# A nanobody against a bacterial mitomycin resistance protein

The site on this bacterial mitomycin resistance protein posed a problem of mixed chemistry. Its helices set acidic side chains beside tyrosines and aliphatic groups, and an adjoining loop presented a lysine. A binder had to cover nonpolar surface while accommodating both kinds of charge. All structures and binding effects described here were computed, and none was measured.

Target sequence: MNPNKVKRNNIVKLTDLPNIGKAMEQDLLLLGINKPSDLTEKNPYELYEDLCQKTGIKHDLCVLDVFISITRFMDGGEPKFWWEFTEERKRHIDDLE

Starting nanobody, 126 residues: QVQLQESGGGLVMTGGSLRLSCAVSGRTSDIDLFAWFRQAPGKEREFVSGMTRISGKIYSADSVKDRFTISRDKTKNTVYLQMNSLKPEDTAVYYCAAIEILEGDSYKYPEDYDYWGQGTQVTVSS

Residues are numbered sequentially along each chain, not by an antibody convention. Every replacement was made in the binder, and each mutant was built on and compared with the working design, the best so far.

## CDR2 and the helix bearing target Glu49

The first mutant had arginine in place of Ile54, which packed against target Tyr45, Tyr48, Glu49 and Ile93 and made a backbone hydrogen bond to that glutamate. It was predicted to underperform the starting design by a wide margin. No reliable pose emerged. A long, charged side chain probably suited this largely nonpolar patch poorly.

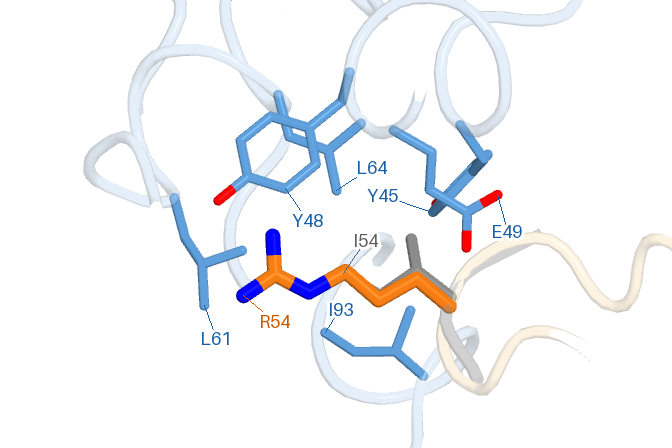
Arginine in place of Ile54, overlaid on the earlier pose near target Tyr45, Tyr48, Glu49 and Ile93, with the old side chain gray, the new one orange and target residues blue. In every panel, a dashed line is a polar contact in that particular model; the description keeps to bonds found in a majority of the models.

The next combined glutamine in place of Asp32, histidine in place of Thr52, lysine in place of Ile54 and leucine in place of Ser55. Asp32 formed a salt bridge with target Lys58, while the other three all hydrogen-bonded to target Glu49. Predicted binding was far worse. The complex could not be placed with confidence, and no single replacement could be blamed.

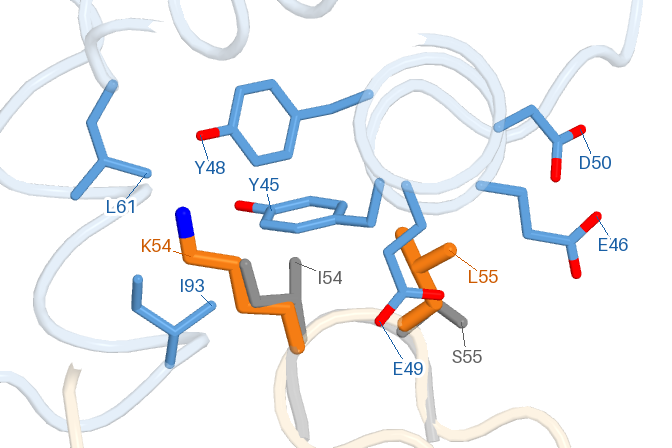
Lysine in place of Ile54 and leucine in place of Ser55, overlaid on the earlier pose near target Tyr45, Glu46 and Glu49.

Another mutant took tyrosine in place of Ile31, asparagine in place of Thr52, leucine in place of Ile54 and tyrosine in place of Ser55. Ile31 only grazed target Lys58, and the rest surrounded target Glu49. The binder was expected to attach much less firmly. Its pose was uncertain, so keeping position 54 aliphatic was not enough amid these other changes.

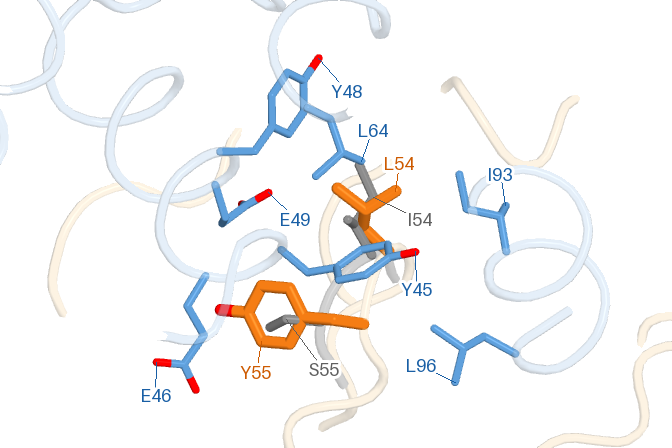
Leucine in place of Ile54 and tyrosine in place of Ser55, with target Tyr45, Glu46, Tyr48 and Glu49.

Glycine in place of Arg53 removed a side chain that only brushed target Glu49, Ile93 and Asp95. This mutant fell far behind the working design in the prediction. It had no dependable pose. The sparse contacts did not explain this, though the arginine may have supported the loop's shape or offered general attraction to the acidic surface.

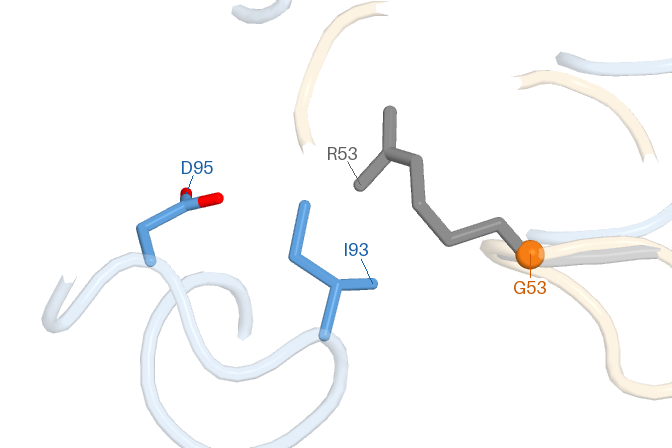
Glycine in place of Arg53, overlaid on the earlier pose with target Ile93 and Asp95.

## CDR1 and CDR3 around the rim

Aspartate in place of Gly26, serine in place of Thr28 and asparagine in place of Ser29 came with tyrosine in place of Glu100. The three CDR1 residues skimmed target Glu97, and Glu100 made a backbone hydrogen bond to target Lys58. Modelled binding was worse. With no trustworthy pose, the cause remained open.

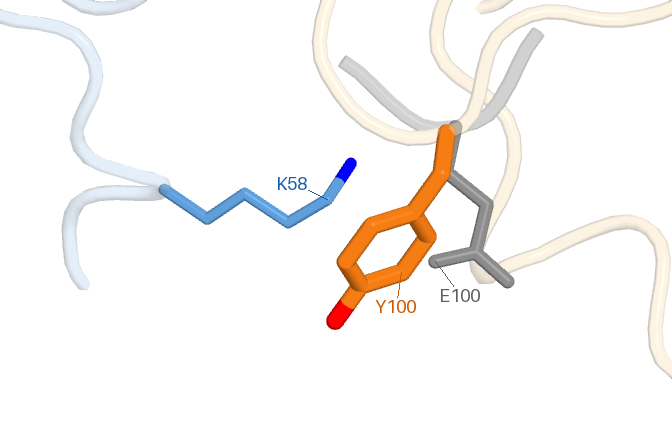
Tyrosine in place of Glu100, with target Lys58.

Isoleucine in place of Thr28 altered just one of those light contacts with target Glu97. The mutant was expected to attach about as firmly as the working design. Isoleucine kept the glancing contact. Elsewhere, binder Arg72 gained a salt bridge with target Asp95, and binder Ile54 lost its packing on target Ile93. Position 28 seemed tolerant, and the starting design was retained.

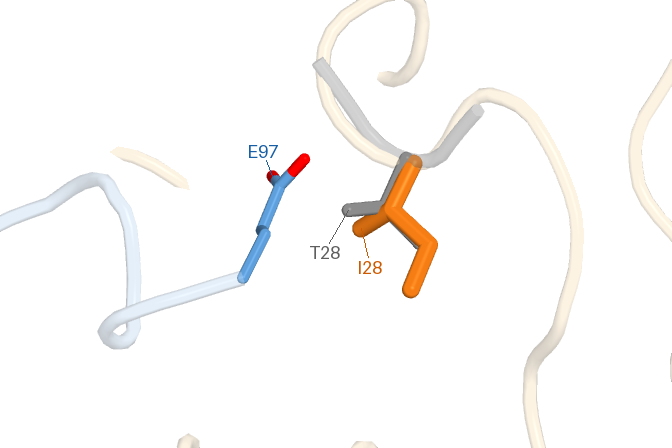
Isoleucine in place of Thr28, with target Glu97.

Lysine in place of Asp112 reversed a CDR3 charge that had no steady contact with the target. This mutant was predicted to outperform the starting design by a large margin, and it became the working design. The lysine made no steady contact either. However, binder Lys57 and Arg72 gained salt bridges with target Asp50 and Asp95 respectively, and binder Tyr59 hydrogen-bonded to target Gln53. The effect was presumably indirect, through a more positive overall charge or a shift in CDR3.

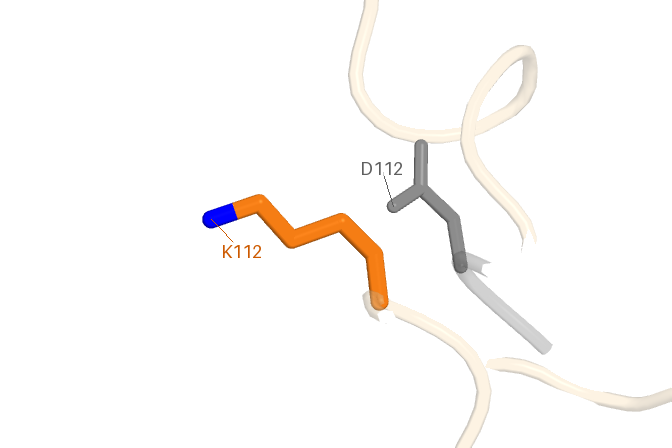
Lysine in place of Asp112, with no target residue close enough to be drawn.

## The loops facing target Glu49, Gln53 and Lys58

With Lys112 carried forward, a mutant received lysine in place of both Thr52 and Ile54, glutamine in place of Tyr59 and tryptophan in place of Glu100. The first two packed on target Glu49, Tyr59 bonded to target Gln53, and Glu100 to target Lys58. Computed binding was far worse. No convincing pose was found, which suggested that lysines near the glutamate could not make up for the disturbed contacts.

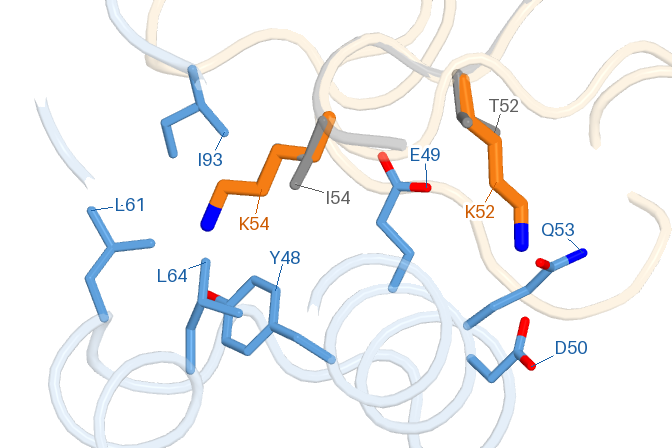
Lysine in place of Ile54 and Thr52, overlaid on the earlier pose near target Tyr48, Glu49, Asp50 and Gln53.

The following mutant held serine in place of Gly26, glutamate in place of Asp32, isoleucine in place of Thr52 and tyrosine in place of Gly104. In that order, the old residues had grazed target Leu96, paired with target Lys58, hydrogen-bonded to target Glu49 and made backbone hydrogen bonds with target Gln53. Attachment was predicted to be much less firm. The pose was unresolved. Loss of the threonine hydroxyl and crowding at position 104 were both plausible causes.

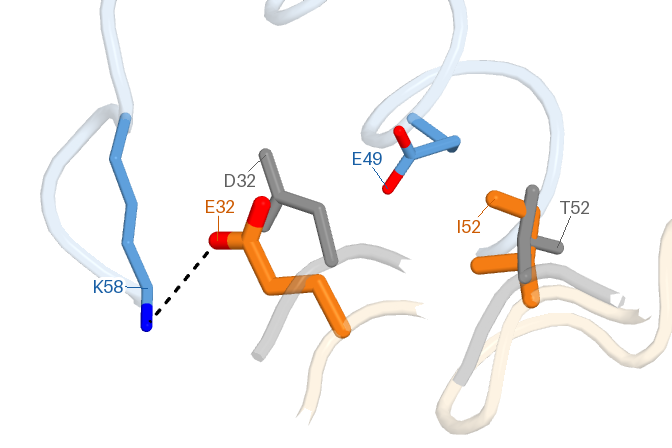
Glutamate in place of Asp32 and isoleucine in place of Thr52, with target Glu49 and Lys58.

Glutamate in place of Asp30 lengthened a residue that hydrogen-bonded through its backbone to target Lys58. The mutant roughly matched the working design in the prediction and was not adopted. The bond persisted, probably because it did not depend on side-chain length.

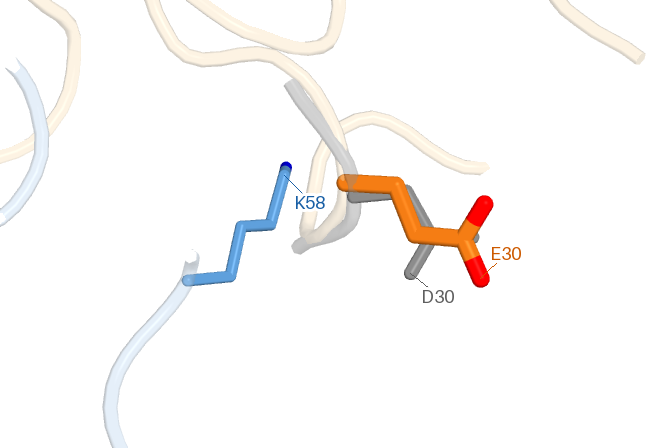
Glutamate in place of Asp30, with target Lys58.

Aspartate in place of Gly104 added a side chain where the CDR3 backbone made two hydrogen bonds with target Gln53, one to its main chain. Predicted binding was much worse. Both bonds disappeared, leaving faint contact with target Gln53 and Lys54, and binder Glu103 stopped packing on target Gly56. Glycine likely permitted a close approach or backbone conformation that larger residues could not.

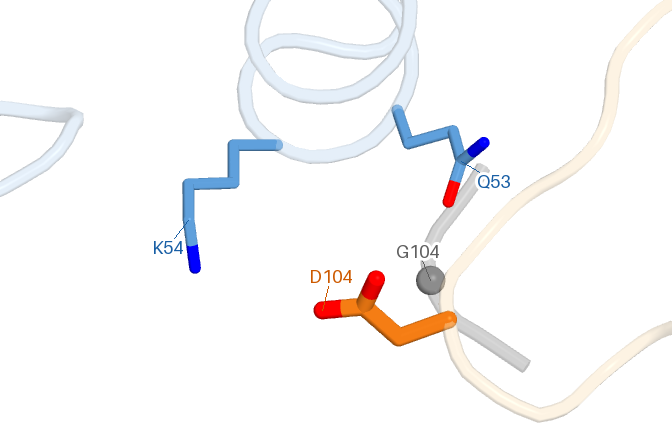
Aspartate in place of Gly104, with target Gln53 and Lys54.

Isoleucine in place of Thr28 was then combined with serine in place of Asp32, arginine in place of Ile99 and leucine in place of Ile101. Thr28 brushed target Leu96, Asp32 paired with target Lys58, Ile99 had no steady contact, and Ile101 skimmed target Gly56 and Lys58. This mutant was expected to attach more firmly and became the working design.

Ile28 and Arg99 made no steady contacts, Ser32 grazed target Glu49, and Leu101 kept its predecessor's light contacts. Binder Ser29 gained a backbone hydrogen bond to target Lys58, and binder Leu102 packed on target Glu49. Against that, the salt bridges from binder positions 32, 57 and 72 vanished, as did the bond from binder Glu100, and binder Arg53 now lay near the like charge of target Lys58. Added positive charge may have helped, but no replacement could be credited alone.

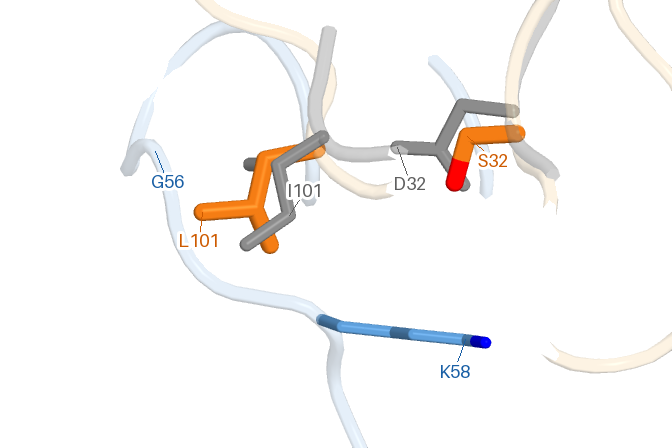
Serine in place of Asp32 and leucine in place of Ile101, with target Gly56 and Lys58.

## CDR2 and its neighbouring loops

On this new background came leucine in place of Ser55, which packed on target Tyr45 and Glu46 and bonded to target Glu49 through both backbone and side chain. The mutant was predicted to underperform the working design badly. Leucine retained the packing and backbone bond but lost the side-chain bond, and binder Tyr59 lost its bond to target Gln53. The position apparently needed a small hydrogen-bond donor.

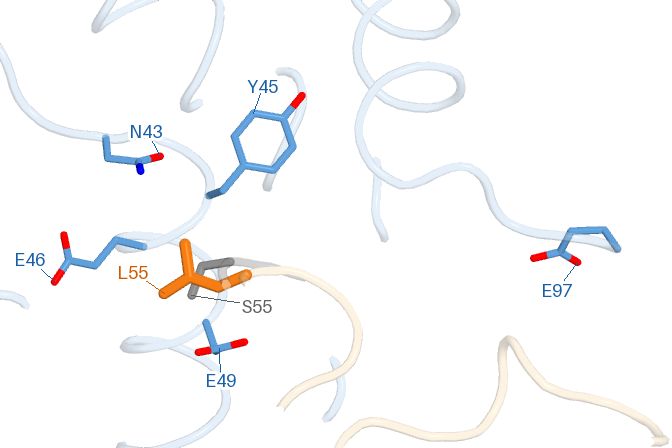
Leucine in place of Ser55, with target Tyr45, Glu46 and Glu49.

Asparagine in place of Arg53 removed the positive charge lying close to target Lys58. Modelled binding was far worse. Asparagine made only marginal contact with target Glu49. As with glycine earlier, the contacts offered little explanation, but the arginine's broader electrostatic or structural role seemed to outweigh any local repulsion.

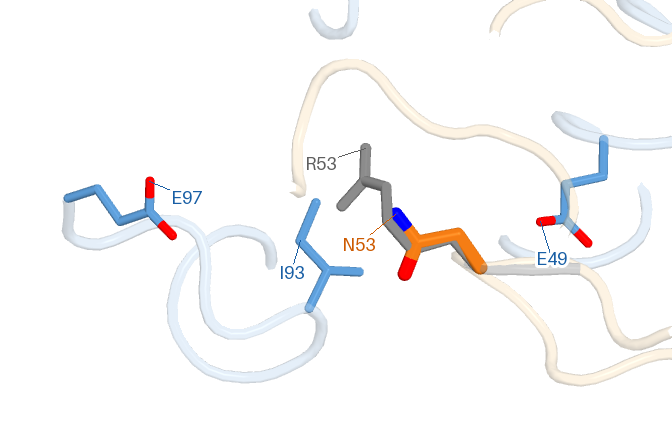
Asparagine in place of Arg53, with target Glu49, Ile93 and Glu97.

Histidine in place of Ile54 was joined by methionine in place of Leu101, glutamine in place of Glu103 and glutamate in place of Gly104. Ile54 lay against the target's tyrosine patch, Leu101 and Glu103 made only light contacts, and Gly104 bonded to target Gln53. Much looser attachment was predicted. No pose was reliable, consistent with the earlier sensitivity of positions 54 and 104.

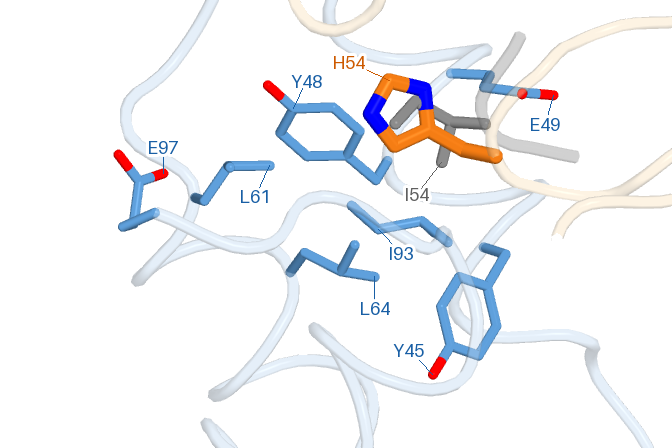
Histidine in place of Ile54, with target Tyr45, Tyr48, Glu49 and Ile93.

A further mutant had valine in place of each of Ser29, Asp30 and Gly104, with arginine in place of Ser55. The two CDR1 residues made backbone bonds to target Lys58, Gly104 bonded to target Gln53, and Ser55 to target Glu49. It trailed the working design by a wide predicted margin. Its pose was uncertain, and added bulk at positions 55 and 104 was a likely contributor.

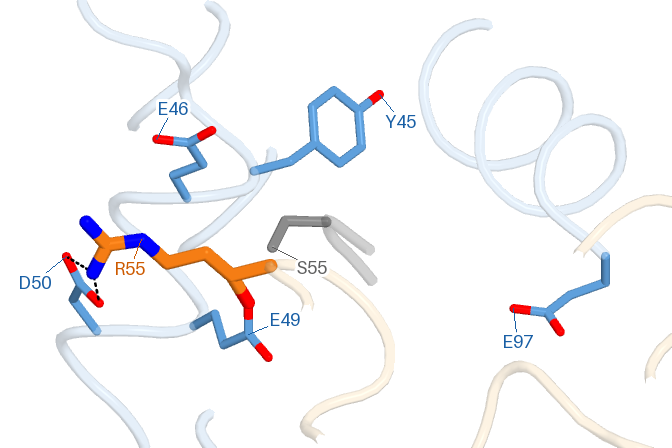
Arginine in place of Ser55, with target Tyr45, Glu46, Glu49 and Asp50.

## What the target wanted from a binder

The best design carried Ile28, Ser32, Arg99, Leu101 and Lys112. It was predicted to bind far better than the start, with a confidently modelled interface.

Final sequence: QVQLQESGGGLVMTGGSLRLSCAVSGRISDISLFAWFRQAPGKEREFVSGMTRISGKIYSADSVKDRFTISRDKTKNTVYLQMNSLKPEDTAVYYCAARELLEGDSYKYPEKYDYWGQGTQVTVSS

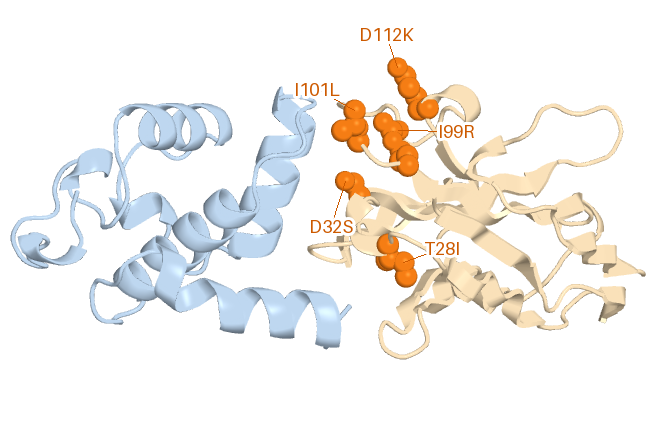
The whole final complex, with the target pale blue, the binder pale orange and side chains that differ from the start as orange spheres.

The predictions favored an intact CDR2 around target Glu49, with small hydroxyl side chains at binder positions 52 and 55, arginine at 53, and isoleucine at 54 against target Tyr45, Tyr48 and Ile93. Position 52 was never changed alone, so its preference was less certain. Target Gln53 was held by binder Tyr59, Leu102 and the backbone of Gly104. The backbones of binder residues 29 and 30 engaged target Lys58, while framework Lys74 reached target His92 and Asp94.

Predicted gains came from mutants that left this core alone and made the binder more positive outside it, even when salt bridges were lost. The predictions argued against a charged residue at position 54, bulk at 55, loss of Arg53 and replacement of Gly104.